The target is an MI domain-containing protein from Mesangiospermae.

Target sequence: MNGKMAGIMFESVLSSLEDAVNDAPKAPEFLGRIFAKVVMEDMAPLRDIGRLLCEGGEEPGCLRESGLAADVLGNIFETIKLERGDTVLDEIRASSNLPLQDFRPLHPIKSKLDAFF

Starting antibody Fv, numbered sequentially along its heavy (H:) and light (L:) chains: VH: EVQLQESGPSLVKPSQTLSLTCSVTGDKNSGSAWSWIRKFPGNKLEYMGYIYYPDKTYYHPSLKSRISITRDTSKNQHYLQLSSVTTEDTATYYCANSYDSYWGEGTLVTVSA VL: DIVLTQSPATLSVTPGDSVSLSCRASQSVEDELHWYQQKSHESPRLLIKYASVSVSGIPSRFSGSGSGTDFTLSINSVETEDFGMYFCQQVADEPLTFGGGTKLEIK

Computed backbone of the complex, before any changes:
Amino acid sequence: MNGKMAGIMFESVLSSLEDAVNDAPKAPEFLGRIFAKVVMEDMAPLRDIGRLLCEGGEEPGCLRESGLAADVLGNIFETIKLERGDTVLDEIRASSNLPLQDFRPLHPIKSKLDAFF
Amino acid sequence: EVQLQESGPSLVKPSQTLSLTCSVTGDKNSGSAWSWIRKFPGNKLEYMGYIYYPDKTYYHPSLKSRISITRDTSKNQHYLQLSSVTTEDTATYYCANSYDSYWGEGTLVTVSA
Amino acid sequence: DIVLTQSPATLSVTPGDSVSLSCRASQSVEDELHWYQQKSHESPRLLIKYASVSVSGIPSRFSGSGSGTDFTLSINSVETEDFGMYFCQQVADEPLTFGGGTKLEIK
């Protein structure tokens, strides 16, 4: 699967996530584990997945505003930490140049991303 | 654009339950934070609480025994119930959505005998 | 509870002036402080999030600074539509609290 085809598939999945959580509340956790595997196996860089999350949703930015982007990203970080350790996670985060501020909700709704600020 | 509209009684008697509805247009039934804030006479604001997917809640500690925030995602509505009200609960009540970026117009609720 | 003290309570200015509004927290809130504006007969709107992060749709004359306990909202060249109430809010610790507000009024 090439990078452009994978990106199109991820955008499609993310555009339906807001509706999907009503029937499958663990969807952000599951996607986080999938995206973590994608990143750990060098199938797509974290920067690209982070951008899709930040800009994604039913309309641009909906996942960020709803807090779902933060939930998915927190699960990505947690999965990488658990499988590869803090050092590998820190290297992946540093190389991503991902601006975590873009994922912050206005007040601290607890998510797994909270541990990584 | 997101539009929020509070609805419910403007006058409530002491000891009754205040029930308000927030109707949201332009926002989908998803993991948005759905919150209630009130403004007392004298411009004092109090963050009452929120509900967030999949039904996580936060309530102000002073209200915890009397407050319930719930939602109906199929109707794109969320609700405030505040029981055992007193005259000190007289305030303008606002609902907010999308992590409090979008606030309703507010509704004045007076608690008096 | 974290207390936010806003000063001054009232600030009278002429359009075109540049002003600074203060919010001081009783303990560190790091960068977890937001600024809201509420004009007469309107609902509040978010101006600045996380002490200094701009909000889409807000004029660039609004900026925020500070961290820890001392925070400032700056308005460069006040316009007539800027008069109203300004509130800070901390989200670092529960309960989430607001400051008492600063009224910006025409001189």

Every structure and outcome here comes from computation, and none has been measured.

## Variant 1

The swaps are H:Y102R+L:V53F+L:L96F. Only L:L96, in CDR-L3, starts with steady contacts, against target H107 and P108. In the model, the binder is about as sticky as before, so the starting design remains the parent sequence.

L:F96 meets target P108 and K110, and L:F53 reaches target Q101. Hydrogen bonds from H:D100 and L:H34 disappear, perhaps cancelling the gains.

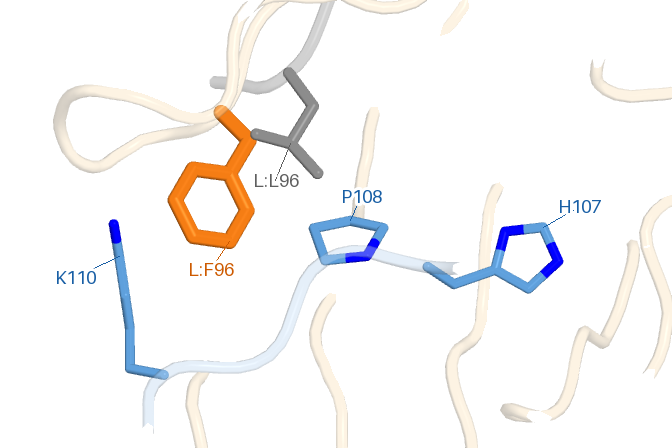
L:L96F is shown with the old side chain gray, the new one orange, and target H107, P108 and K110 blue. The close-ups each come from a single predicted structure, whose polar contacts are dashed; the text goes by what most predictions agree on, which may be fewer bonds.

## Variant 2

In H:G31N+H:Y53G+L:E32R, CDR-H2 gives up a ring lying against target V21, P25, P28 and L68; the other two positions only graze the target. In silico, affinity should hardly change, and the parent sequence stays.

The binder shifts, and H:G53 has no stable contact. L:R32 forms a salt bridge with target D114 but sits near the like-charged target R104. The rearrangement may mask the cost of removing the ring.

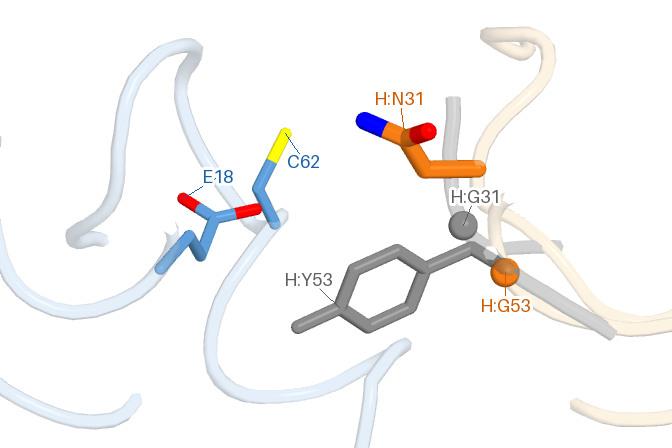
H:Y53G+H:G31N appears with target E18 and C62, the old binder overlaid on the new pose.

## Variant 3

H:Y52F+L:Y50F removes two hydroxyls. H:Y52 hydrogen-bonds to target D71 and the G67 backbone, and L:Y50 to the target P105 backbone. The binder is now predicted to bind less readily, and both swaps are dropped.

The rings keep their packing but lose those bonds, suggesting that at least one hydroxyl matters.

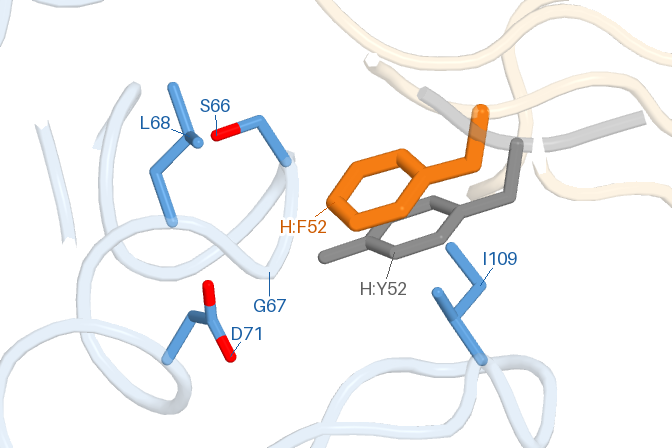
H:Y52F is shown with target S66, G67, L68, D71 and I109.

## Variant 4

H:K28R+H:S101W changes a CDR-H1 lysine resting on target E58 and a CDR-H3 serine brushing target L106. Much predicted affinity is lost, and the parent sequence stands.

The model cannot place this binder reliably. Since arginine preserves the charge, the bulky tryptophan is the likelier cause, though neither swap is tested alone.

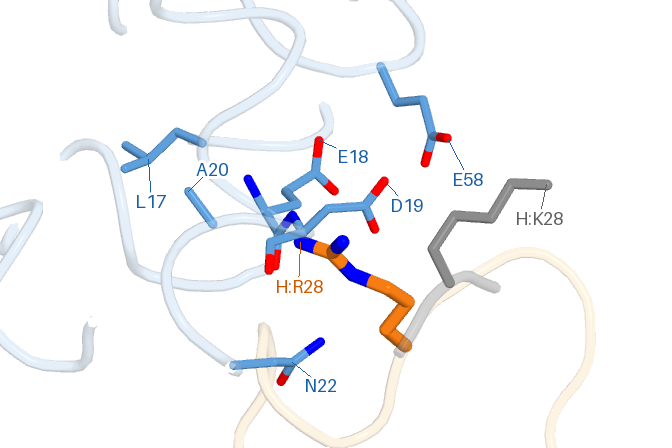
H:K28R is overlaid on the earlier pose, near target E18, D19, N22 and E58.

## Variant 5

Next comes H:A33V+L:V91A+L:A92K. H:A33 in CDR-H1 skims target H107 and I109; in CDR-L3, L:V91 rests on target P108 and L:A92 has no lasting contact. The variant is predicted to bind more tightly and becomes the parent sequence.

The new side chains touch only lightly. Elsewhere, H:K28 gains a salt bridge to target E59, and H:Y52 bonds to the target K110 backbone. Small size changes may reseat the target loop, but no single swap can be credited.

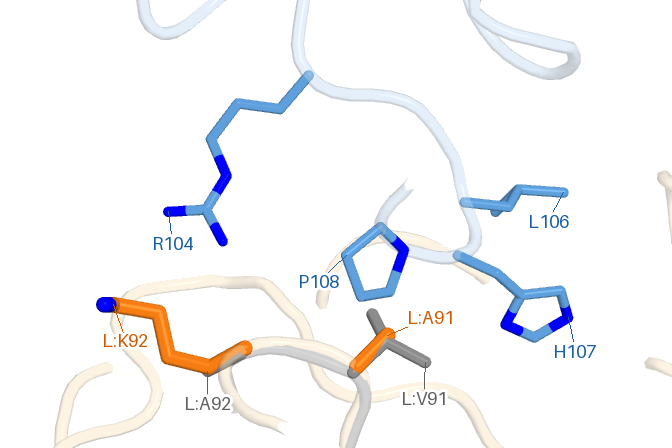
L:V91A+L:A92K appears with target R104, L106, H107 and P108, the old binder overlaid on the new pose.

## Variant 6

H:Y50S+H:P54Y+L:Y50H alters CDR-H2 and CDR-L2. H:Y50 lies against target H107 and I109 and bonds to the P108 backbone, while H:P54 meets target P25. L:Y50 contacts target R64 and R104–L106. According to the prediction, the binder holds the target far less well, so the swaps are discarded.

No dependable pose emerges. Replacing both tyrosines plausibly loosens both chains' grip on the target loop.

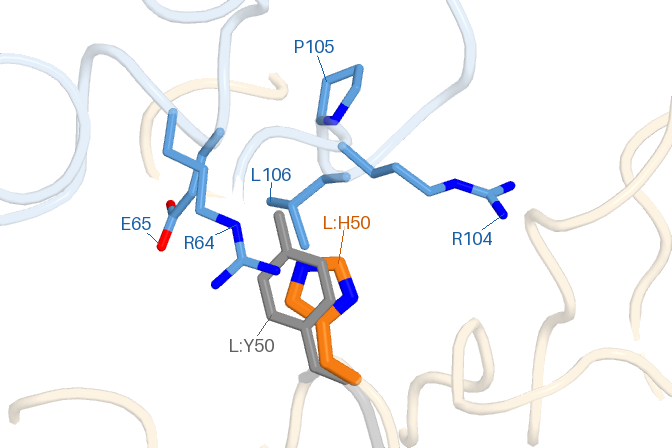
L:Y50H is overlaid on the earlier pose, with target R64, E65 and R104–L106.

## Variant 7

H:Y50R+H:S98T replaces the same heavy-chain tyrosine and a CDR-H3 serine that grazes target L106 and H107. The pair renders the modelled binder much less sticky and is not kept.

The pose is again uncertain. A flexible, charged arginine may be a poor substitute for a flat ring against this loop, although the threonine could contribute.

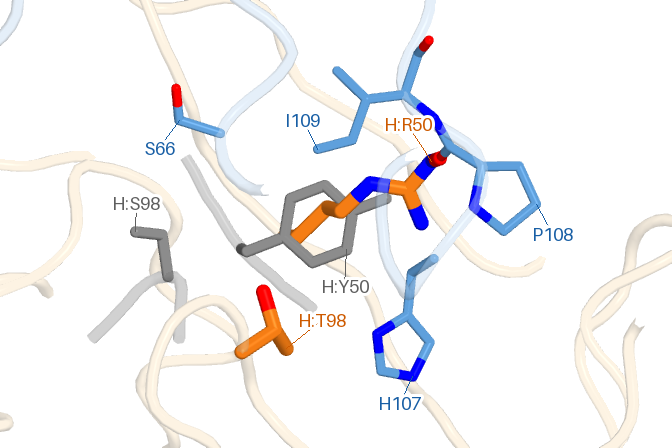
H:Y50R+H:S98T is shown with target S66 and H107–I109.

## Variant 8

Before H:N29S+H:Y99I, the H:N29 backbone bonds to target E58, while H:Y99 in CDR-H3 bonds to target E18 and lies against C62, E65 and L106. Computed affinity is about the same, and the parent sequence is retained.

H:S29 makes only glancing contacts, and H:I99 keeps just target E65. The tyrosine's other contacts therefore seem dispensable in this setting.

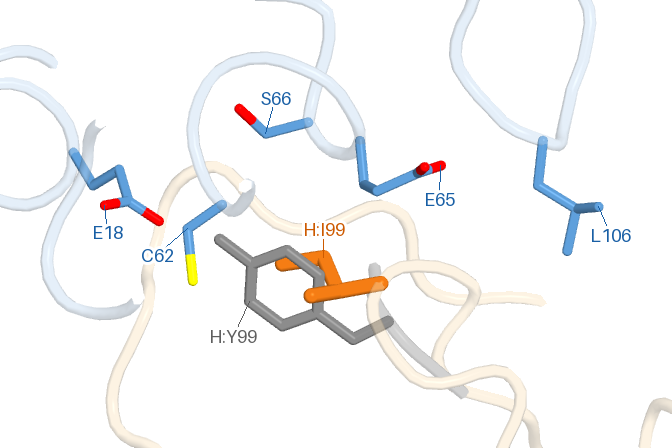
H:Y99I is shown with target E18, C62, E65, S66 and L106.

## Variant 9

H:Y50W+H:Y53L+H:Y99W exchanges three tyrosines. H:Y50 holds target H107–I109, H:Y53 bonds to target D71 and meets V21, P28 and L68, and H:Y99 has the contacts just described. The binder is expected to bind far less readily, and the swaps are set aside.

The pose moves. H:W50 touches target H107 and P108, H:L53 only target V21, and H:W99 only target E65. None keeps its predecessor's hydrogen bonding, which, with the added tryptophan bulk, may explain the drop.

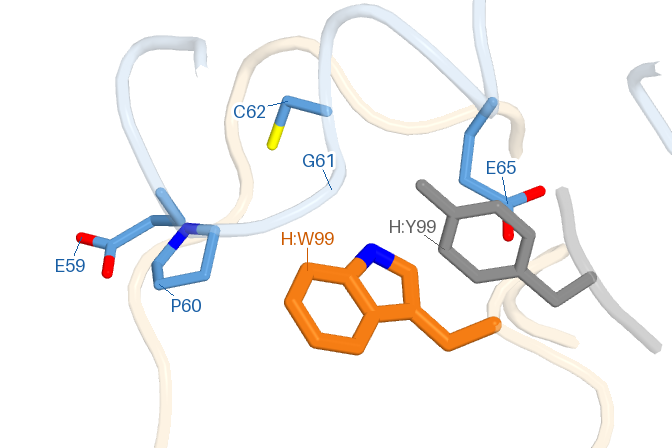
H:Y99W appears with target E59–C62 and E65, the old binder overlaid on the new pose.

## Variant 10

H:S32M+H:Y99W+L:K92H replaces the tyrosine bonded to target E18, a CDR-H1 serine skimming target E18, V21, S66 and L68, and a lysine brushing target R104. As a result, predicted affinity falls steeply, and the parent sequence stays.

There is no trustworthy pose to inspect. Since isoleucine is tolerated at H:99, crowding by tryptophan or methionine seems likelier than a need for tyrosine.

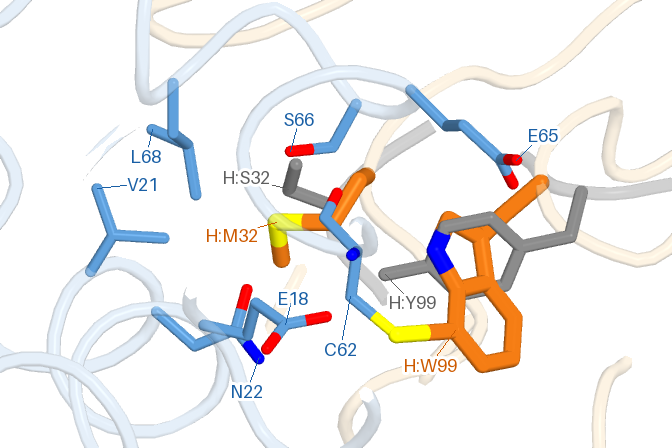
H:Y99W+H:S32M is shown with target E18, V21, C62, E65, S66 and L68.

## Variant 11

In H:Y52R+L:K92W, the outgoing tyrosine rests on target I109 and bonds to the K110 backbone, while the lysine just reaches target R104. Binding is predicted to be far looser, and neither swap is carried forward.

H:R52 keeps target I109, forms a salt bridge with D71 and bonds to the S66 backbone; L:W92 has no stable partner. These attractive-looking contacts do not explain the loss.

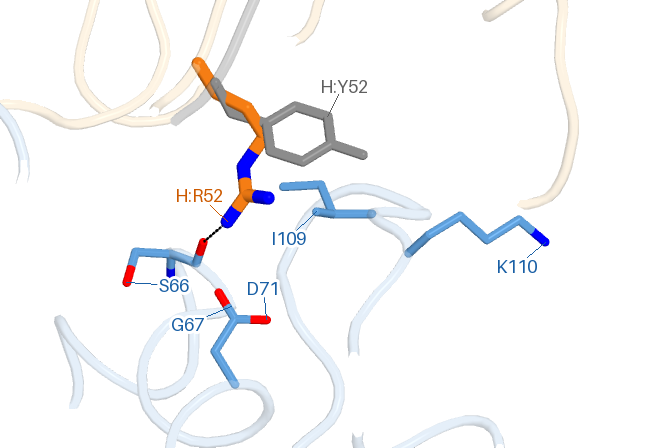
H:Y52R is shown with target S66, G67, D71, I109 and K110.

## Variant 12

H:P54G+H:S101P removes a CDR-H2 proline touching target P25 and puts one at a CDR-H3 position without steady contact. According to the prediction, the binder holds the target far better, and this becomes the parent sequence.

Neither new residue engages the target. However, H:S30 gains a hydrogen bond to target E58, H:S35 gains one to target H107, and H:Y50 trades packing on target I109 for P108. The H:K28 salt bridge goes. Glycine frees a backbone and proline restricts it, so altered loop shape is a plausible cause, through either swap or both.

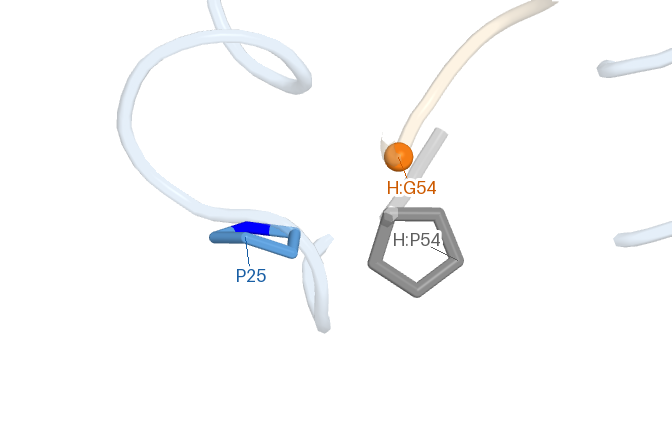
H:P54G is shown with target P25.

## Variant 13

H:G31L+H:S35A changes CDR-H1, where the glycine grazes target E18 and S66 and the serine bonds to target H107. The modelled binder becomes much less sticky, leaving the parent sequence in place.

In a shifted pose, H:L31 finds no steady partner, H:A35 only brushes target H107, and H:S30 loses its bond to target D19. The missing hydroxyl, the lost glycine flexibility or both may be responsible.

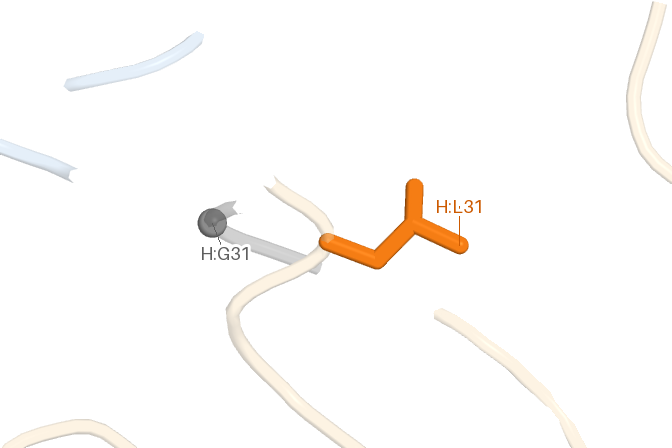
H:G31L appears with the old binder overlaid on the new pose and no target residue close enough to draw.

## Variant 14

H:Y53G+L:V53T removes a ring that now bonds to target D71 and lies against V21 and S66–L68; L:V53 has no regular contact. In silico, this should lower affinity sharply, and the swaps are dropped.

Neither new residue makes steady contact, so the missing tyrosine is the likely cause. Variant 2 tolerates the same swap, but with a different parent sequence, different companion swaps and a shifted pose.

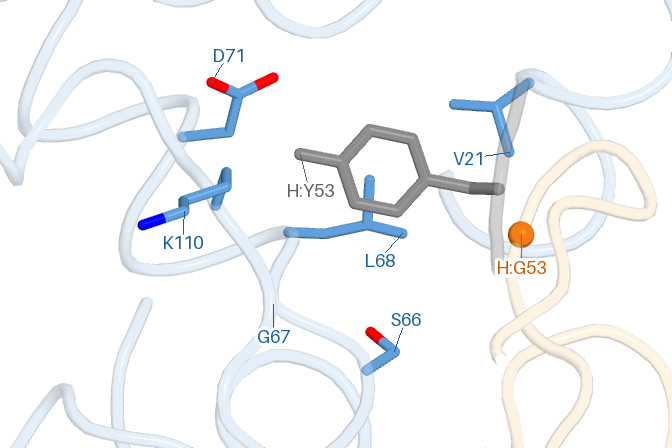
H:Y53G is shown with target V21, S66–L68, D71 and K110.

## Variant 15

H:Y52I+L:E32D replaces the ring on target I109 and shortens a CDR-L1 glutamate grazing target R104. The binder is predicted to bind far less readily, so the parent sequence stands.

H:I52 still meets target I109, and L:D32 brushes target P108. The pose shifts, however, and despite new bonds elsewhere, H:S30 loses its bond to target E58 and H:S35 its bond to target H107. The ring may help seat the heavy chain, though its effect is not isolated.

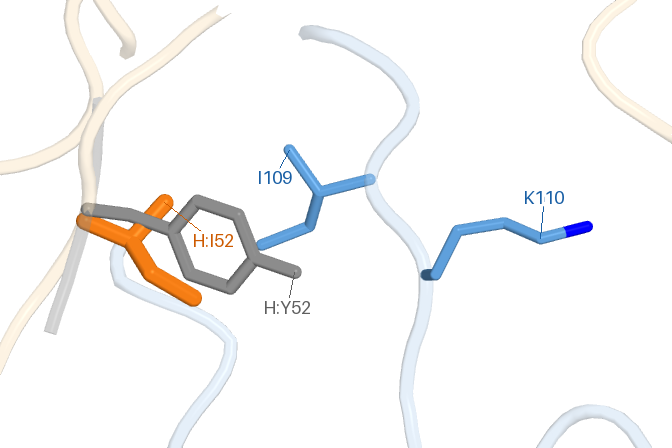
H:Y52I is shown with target I109 and K110.

## The resulting design

The best design is variant 12, carrying H:A33V+H:P54G+H:S101P+L:V91A+L:A92K. Its interface is modelled confidently, and it is predicted to bind far better than the start.

Final sequence: VH: EVQLQESGPSLVKPSQTLSLTCSVTGDKNSGSVWSWIRKFPGNKLEYMGYIYYGDKTYYHPSLKSRISITRDTSKNQHYLQLSSVTTEDTATYYCANSYDPYWGEGTLVTVSA VL: DIVLTQSPATLSVTPGDSVSLSCRASQSVEDELHWYQQKSHESPRLLIKYASVSVSGIPSRFSGSGSGTDFTLSINSVETEDFGMYFCQQAKDEPLTFGGGTKLEIK

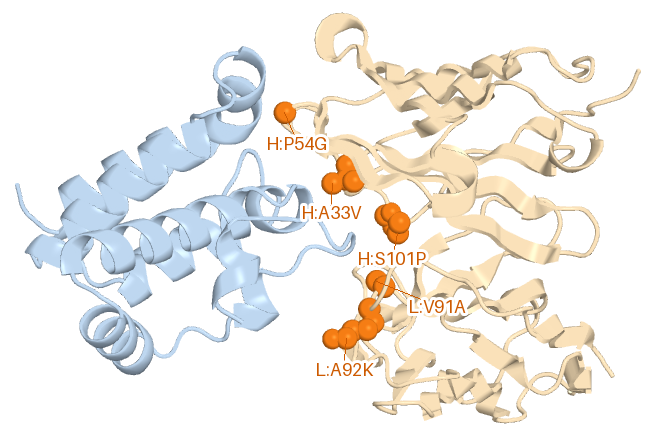
The final complex shows the target in pale blue, the binder in pale orange and the changed side chains as orange spheres.

## What this target wants

The predictions favor a close grip on the target's R104–I109 loop. H:S35 and H:Y47 offer hydroxyls to target H107, tyrosines at H:50 and L:50 combine packing with bonds to the loop's backbone, and H:Y52 covers target I109. Acidic L:D31 pairs with target R104, L:H34 and L:L46 meet target L106, and nonpolar L:A91 and L:L96 meet target P108.

Beside that loop, they favor tyrosine at H:53 against target V21, S66–L68 and D71, with H:S30 bonding to target D19 and E58. H:99 accepts tyrosine or, in the one setting tried, isoleucine. The helpful swaps are supported only as groups: H:V33 with L:A91 and L:K92, and H:G54 with H:P101.

The predictions disfavor every combination that replaces H:Y50, H:Y52 or L:Y50, or puts tryptophan at H:99 or H:101. Although no swap is tested alone, the pattern favors preserving those tyrosines and avoiding large hydrophobic side chains at H:31 and H:32.